The binder, a nanobody, covers a mostly helical surface of large ribosomal subunit protein eL30, where nonpolar side chains and tyrosines lie alongside positively charged residues.

Target sequence: MAKKSKKNAGDNINAKLQLVMKSGKYQFGRKSCLKALRTGKGKLVVVSSNCPPIQRSVIEYYAMLSKCGVHDYHGDNNDLGTACGKLFRISCLIITDVGDSDIIKTNE

Starting nanobody: EVQLVESGGGLVQPGRSLTLSCAASGFTISDAIMGWYRQAPGKQRELVAAITDEDTIYADSVKGRFTISRDNAKNSIYLQMNSLRPEDTALYYCAALLEDVDTDYWGQGTQVTVSS

Predicted complex (target, then binder):
Amino acid sequence: MAKKSKKNAGDNINAKLQLVMKSGKYQFGRKSCLKALRTGKGKLVVVSSNCPPIQRSVIEYYAMLSKCGVHDYHGDNNDLGTACGKLFRISCLIITDVGDSDIIKTNE
Amino acid sequence: EVQLVESGGGLVQPGRSLTLSCAASGFTISDAIMGWYRQAPGKQRELVAAITDEDTIYADSVKGRFTISRDNAKNSIYLQMNSLRPEDTALYYCAALLEDVDTDYWGQGTQVTVSS
Repeated sequence: MAKKSKKNAGDNINAKLQLVMKSGKYQFGRKSCLKALRTGKGKLVVVSSNCPPIQRSVIEYYAMLSKCGVHDYHGDNNDLGTACGKLFRISCLIITDVGDSDIIKTNE
Repeated sequence: EVQLVESGGGLVQPGRSLTLSCAASGFTISDAIMGWYRQAPGKQRELVAAITDEDTIYADSVKGRFTISRDNAKNSIYLQMNSLRPEDTALYYCAALLEDVDTDYWGQGTQVTVSS
């Protein structure tokens, strides 16, 4: 019985997110993400699979202007919240300092 | 009940102008991200313009020709469309994302057709 290959890739990104949570700087939620993007502080924004289309559209626009990467998380806002070690749903988060994580240096 | 009602679409010649309106009810637009999307037949819906409490955002294809605006007193947004091109032909939707929800609300759309 084979393990699911997508979960192996998701486990890798989850570990990198957890290291950001321990050693980096980040903010959750639409308003914080947009503010950080507008001010050029964002290094990477992560969006859940069920992020609302307007929210995604606005985030993608500002990320393009500030040359901040956008990562499409392969999981819904419950999964992303759990991956970040939180008891609440996360539709988007912005990483402003990766800390010890190599989340940005992956070619995925 | 949240409602978004678009109006102002029609048939116009290339190079002319139209103003679209979207009247919102059931919420206060200053508490929301508001936007205009469009969908041409056989194509995916695309962002045209959005307005937040701090900024306006435009797709590259309409920048300099279209202007989104907001009138909080009338709880409405507008899209001024200048220098219209046949490529702007689409069904235009008003959309809203309220502060405390994780889903968009959409109007029924208003058709804009640019043809000589």

Every effect described here rests on a prediction model's assessment of the interface, so structures and outcomes alike are computed, not measured. Numbering is sequential along each chain and follows no antibody scheme. Each variant is made from the incumbent, the best design so far, and compared with it. All mutations are in the binder, whose binding loops are CDR1, CDR2 and CDR3.

## Variant 1: position 55

Q: Binder D55, in CDR2, rests against target Y62 and hydrogen-bonds to it. What does D to E at position 55 do?

A: It is predicted to weaken binding. No reliable pose emerges, but since the charge is unchanged, the extra length may be what fits poorly.

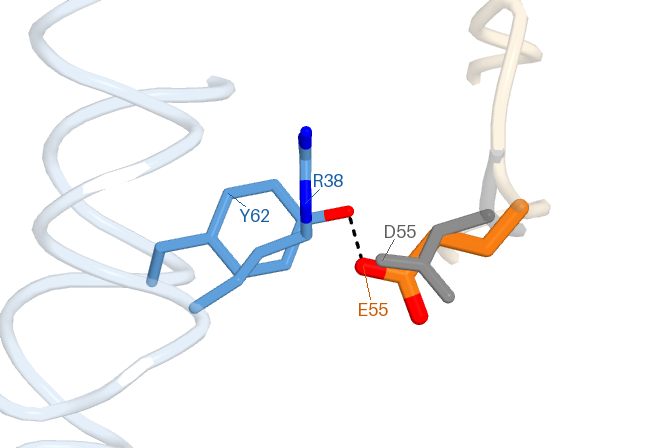
D to E at position 55 near target R38 and Y62, with the old side chain gray, the new one orange and target residues blue. Here and below, any dashes link polar atoms that lie close in one sampled model; only those that persist from model to model count as bonds in the text.

## Variant 2: position 97

Q: Binder L97, in CDR3, nestles among target R30, P52, I54 and Q55. How does L to T at position 97 fare?

A: Predicted affinity is far lower, and the binder's placement is uncertain. Smaller, more polar threonine probably cannot fill the space that leucine occupies.

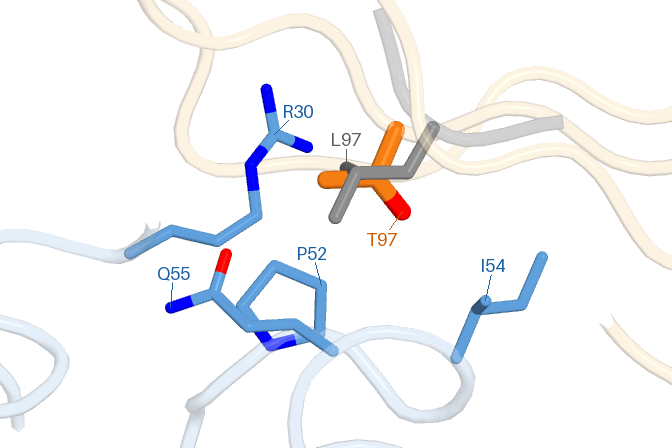
L to T at position 97, with target R30, P52, I54 and Q55.

## Variant 3: position 101

Q: Binder V101, in CDR3, only grazes target R30. What follows from V to Q at position 101?

A: Predicted affinity is about the same, so the incumbent stays. Glutamine finds no lasting partner. Hydrogen bonds appear from binder T52 to target R38 and binder K63 to target Y61, without evident benefit.

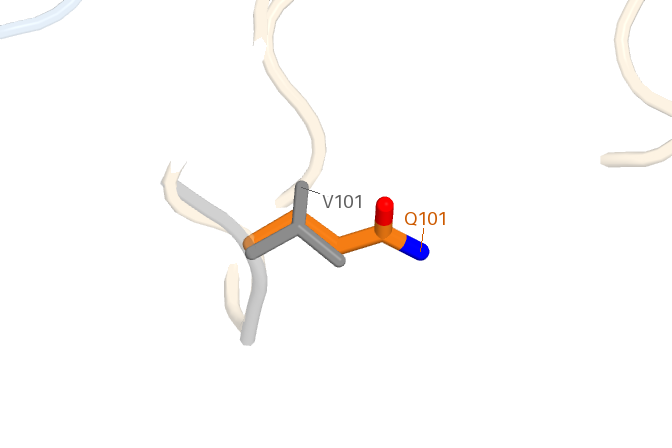
V to Q at position 101, with no target residue close enough to draw.

## Variant 4: position 52

Q: Binder T52, in CDR2, has no consistent contact with the target. What happens with T to V at position 52?

A: The mutation is predicted to strengthen binding greatly, and this variant becomes the incumbent. V52 packs against target V58. Replacing a hydroxyl with a methyl preserves the branched shape and probably suits this nonpolar neighbor better.

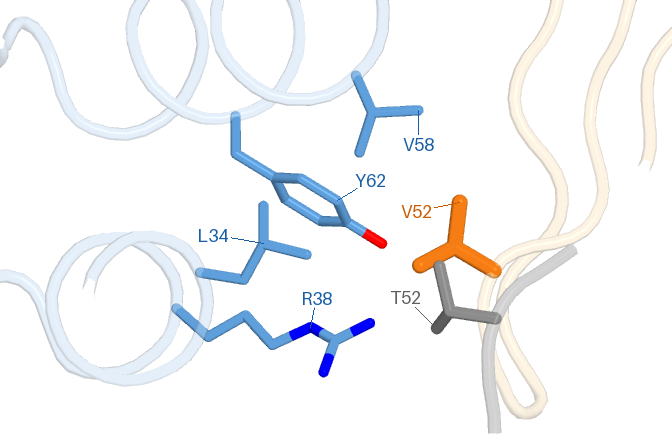
T to V at position 52, with target L34, R38, V58 and Y62.

## Variant 5: position 103

Q: Binder T103, in CDR3, brushes target P52. With V52 carried forward, what does T to P at position 103 do?

A: It is predicted to destabilize the complex severely. Proline makes no persistent contact. Binder D100 gains contacts with target G29 and R30, but binder L97 loses target R30, and binder E99 loses its packing and salt bridge with target K31. Proline's restricted backbone may rearrange the loop.

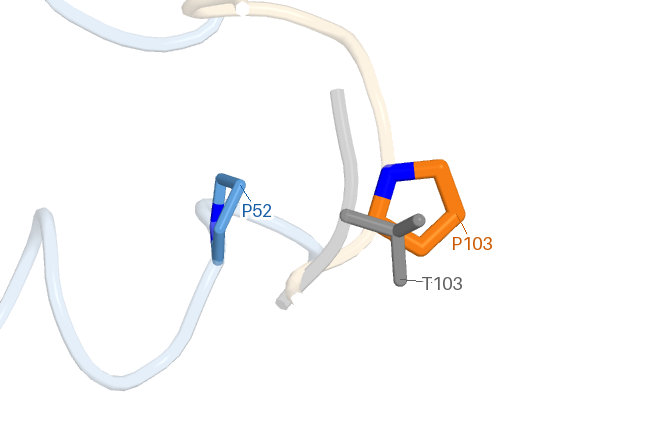
T to P at position 103, with target P52.

## Variant 6: position 57

Q: Binder I57, in CDR2, lies against target V58 and Y61. How does I to V at position 57 compare?

A: Predicted affinity is much lower, with no dependable pose. Valine is one carbon smaller and may fail to span the two target side chains.

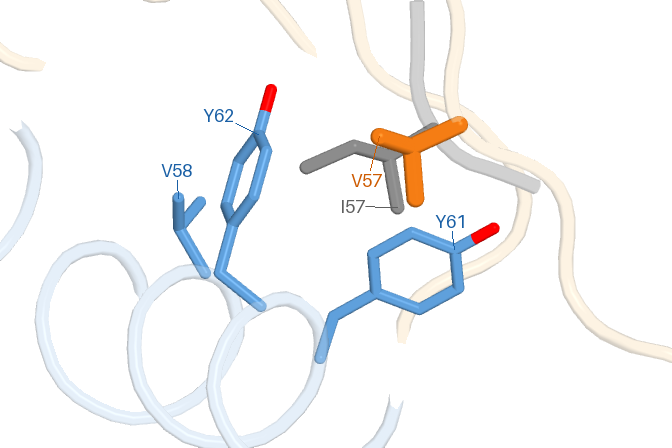
I to V at position 57, with target V58, Y61 and Y62.

## Variant 7: position 57

Q: What if I to F at position 57 replaces the same isoleucine, beside target V58 and Y61, with an aromatic residue?

A: This is predicted to impair binding greatly. The pose is unresolved, but a flat, bulky ring may not fit where a branched chain does.

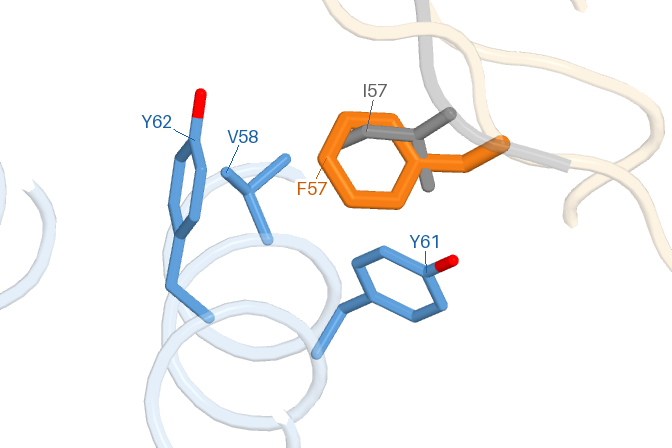
I to F at position 57, with target V58, Y61 and Y62.

## Variant 8: position 55

Q: In the incumbent, binder D55 forms a salt bridge with target R38 and a hydrogen bond with target Y62. What does D to F at position 55 do?

A: It is predicted to weaken binding sharply, leaving no trustworthy pose. Phenylalanine's side chain can form neither bond. Together with the glutamate result, this suggests a preference for a short acid.

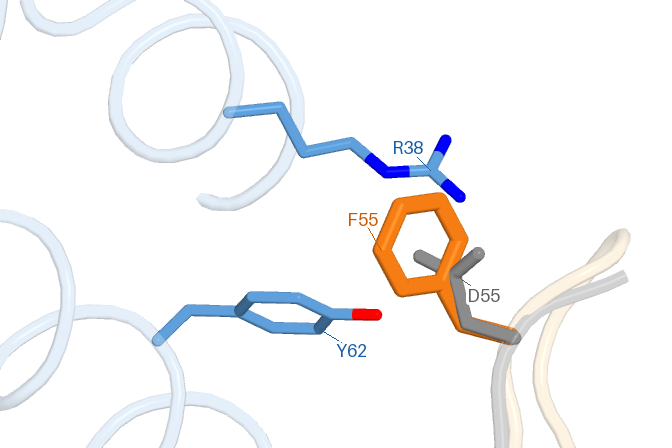
D to F at position 55, with target R38 and Y62.

## Variant 9: position 57

Q: How does I to W at position 57 fare, putting the largest side chain where isoleucine meets target V58 and Y61?

A: Predicted affinity is far lower, and the binder cannot be placed reliably. Smaller and larger nonpolar replacements all lose, so isoleucine's particular shape probably matters.

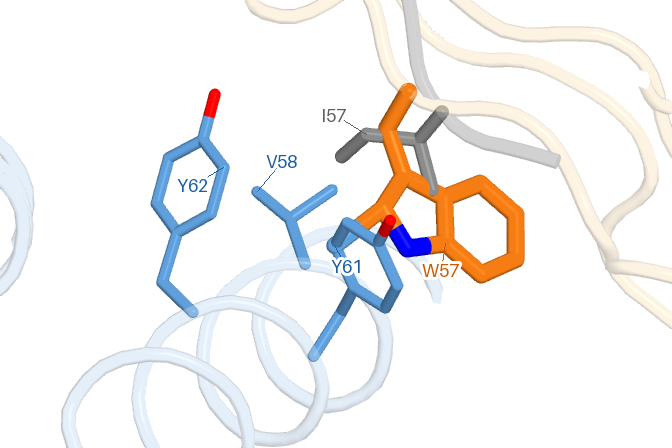
I to W at position 57, with target V58, Y61 and Y62.

## Variant 10: position 103

Q: Binder T103 makes only glancing contact with target P52. What comes of T to Q at position 103?

A: The mutation is predicted to impair binding. Glutamine still skims target P52, and binder D102 gains a hydrogen bond to target S91, so the contacts do not explain the loss. Threonine may help shape the loop.

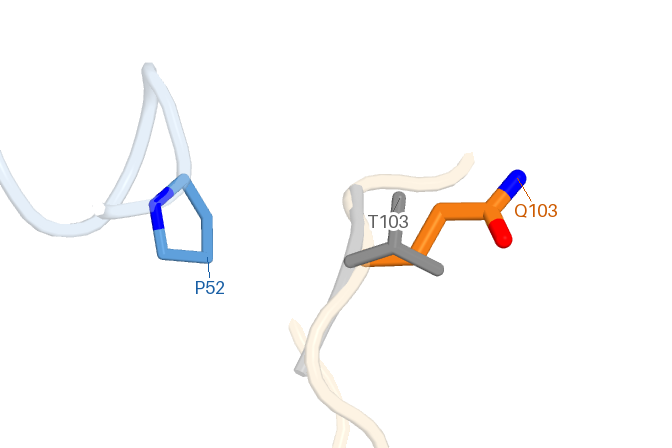
T to Q at position 103, with target P52.

## Variant 11: position 99

Q: Binder E99, in CDR3, packs and forms a salt bridge with target K31, while its backbone hydrogen-bonds to target R30. What does E to D at position 99 do?

A: Predicted affinity is essentially unchanged, and E99 stays. Aspartate forms salt bridges with target R30 and K31, suggesting that either acid suits this basic patch.

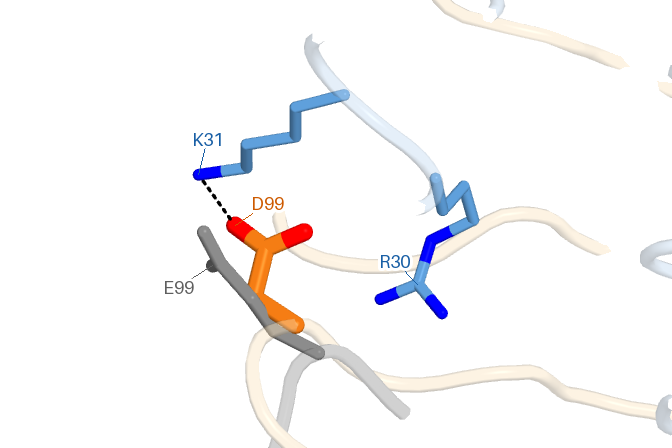
E to D at position 99, with target R30 and K31.

## Variant 12: position 58

Q: Binder Y58, in CDR2, lightly touches target Y61. What is the effect of Y to L at position 58?

A: Binding is predicted to stay much the same, and the incumbent remains. Leucine has no regular target contact, so the ring probably contributes little.

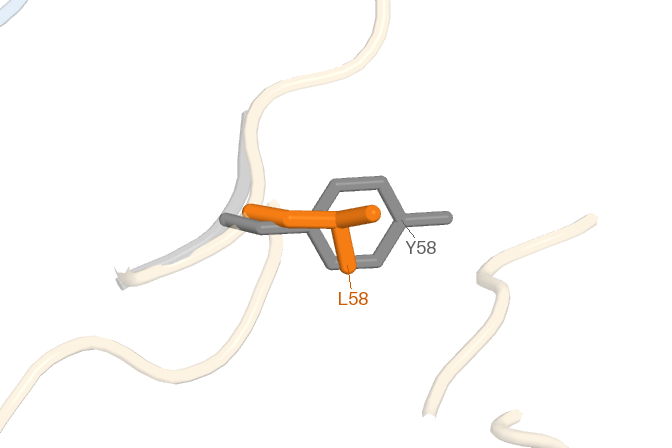
Y to L at position 58, with no target residue near enough to show.

## Variant 13: position 99

Q: Binder E99 pairs with target K31 and bonds through its backbone to target R30. What about E to L at position 99?

A: Predicted affinity is lower. The backbone bond survives, but the packing and salt bridge with target K31 disappear. Since aspartate is tolerated, the missing charge is the likely cause.

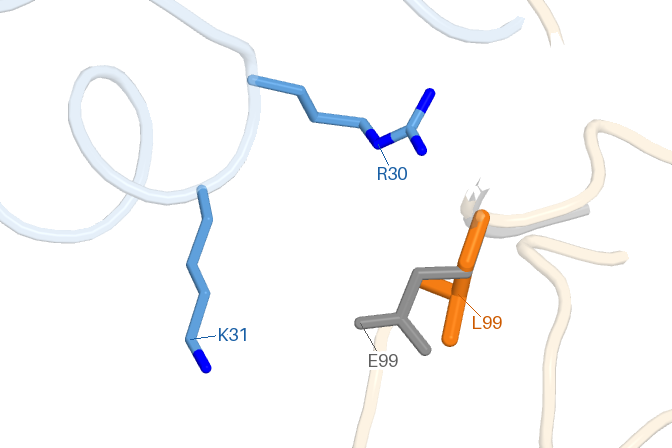
E to L at position 99, with target R30 and K31.

## Variant 14: position 33

Q: Binder I33, in CDR1, sits against target I54. What does I to E at position 33 do?

A: It is predicted to destabilize the complex greatly, and no clear pose results. Burying a charge against a nonpolar surface probably strips away water without supplying a compensating partner.

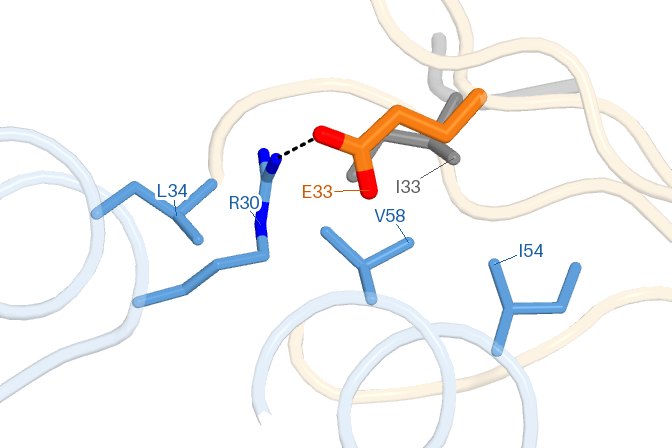
I to E at position 33, with target R30, L34, I54 and V58.

## Variant 15: position 58

Q: Binder Y58 just reaches target Y61. How does Y to W at position 58 compare?

A: Predicted affinity holds about level, so Y58 stays. The larger ring also only grazes target Y61, consistent with a peripheral position.

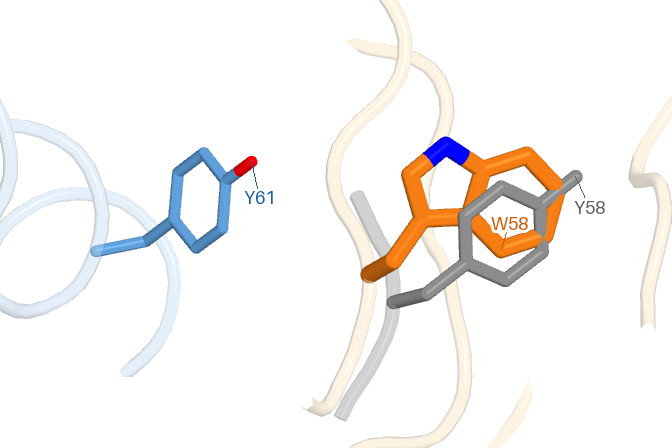
Y to W at position 58, with target Y61.

## Variant 16: position 102

Q: In the incumbent, binder D102 of CDR3 has marginal contact with target P52 and N77. What follows from D to Y at position 102?

A: This is predicted to weaken binding. Tyrosine settles against target R89, a new contact that leaves the decline unexplained.

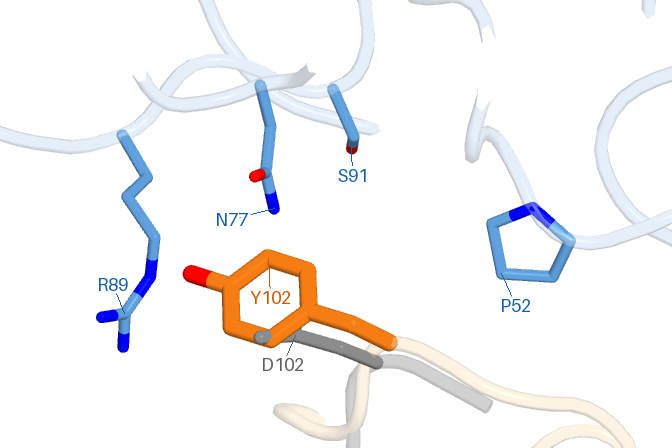
D to Y at position 102, with target P52, N77, R89 and S91.

## Variant 17: position 53

Q: Binder D53, in CDR2, forms a salt bridge with target R38. What does D to Y at position 53 do?

A: Predicted affinity is about the same, and D53 stays. Tyrosine leans on target K31, while binder framework residues Y37 and W106 lose their contacts with target P53. The new packing may offset these losses and the missing salt bridge.

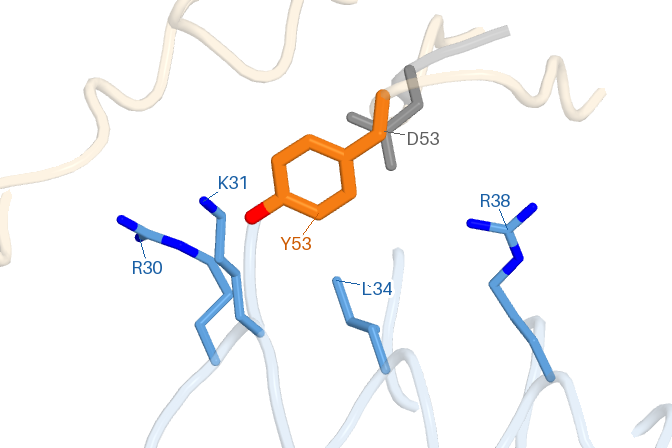
D to Y at position 53, with target R30, K31, L34 and R38.

## Variant 18: position 98

Q: In the incumbent, binder L98 of CDR3 scarcely meets target R30. What happens with L to P at position 98?

A: The mutation is predicted to improve binding, and this variant becomes the incumbent. The P98 backbone hydrogen-bonds to target R30, and binder D104 gains packing against target P53. L98 makes such a bond in the starting design too, so proline may steady a loop shape that is already accessible.

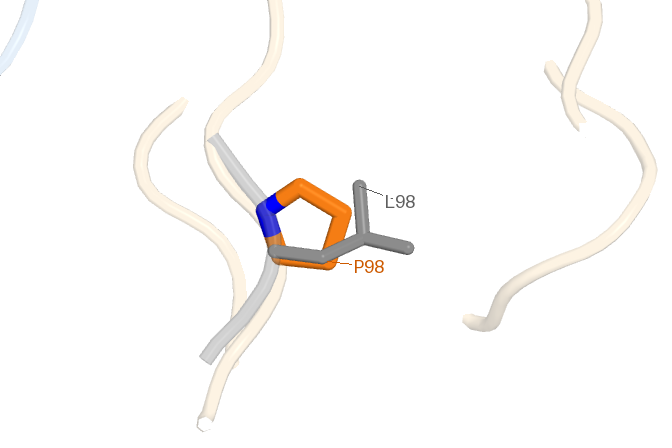
L to P at position 98, with no target residue close enough to draw.

## What the target wants

The best design carries T to V at position 52 and L to P at position 98. Its predicted affinity is far higher than the starting design's, and its interface is modelled with moderate confidence.

Final nanobody: EVQLVESGGGLVQPGRSLTLSCAASGFTISDAIMGWYRQAPGKQRELVAAIVDEDTIYADSVKGRFTISRDNAKNSIYLQMNSLRPEDTALYYCAALPEDVDTDYWGQGTQVTVSS

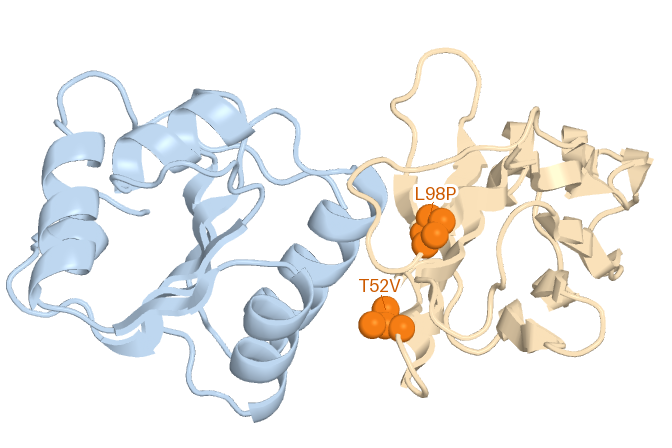
The final complex, with the target pale blue, the binder pale orange and the side chains that differ from the start as orange spheres.

The predictions favor a closely fitted nonpolar core: binder I33 and L97 against target I54, and binder V52 and I57 against target V58. Around it, they favor aspartate at binder position 55 facing target Y62, either acid at 99 facing target K31, and proline at 98. Binder Y37, L47, D104 and W106 also contact the target in the model, but are untested.

Binder positions 53, 58 and 101 tolerate the replacements tried. The predictions argue against a charge at 33, a small polar residue at 97, resizing 57, enlarging 55, removing the charge at 99, tyrosine at 102, and proline or glutamine at 103.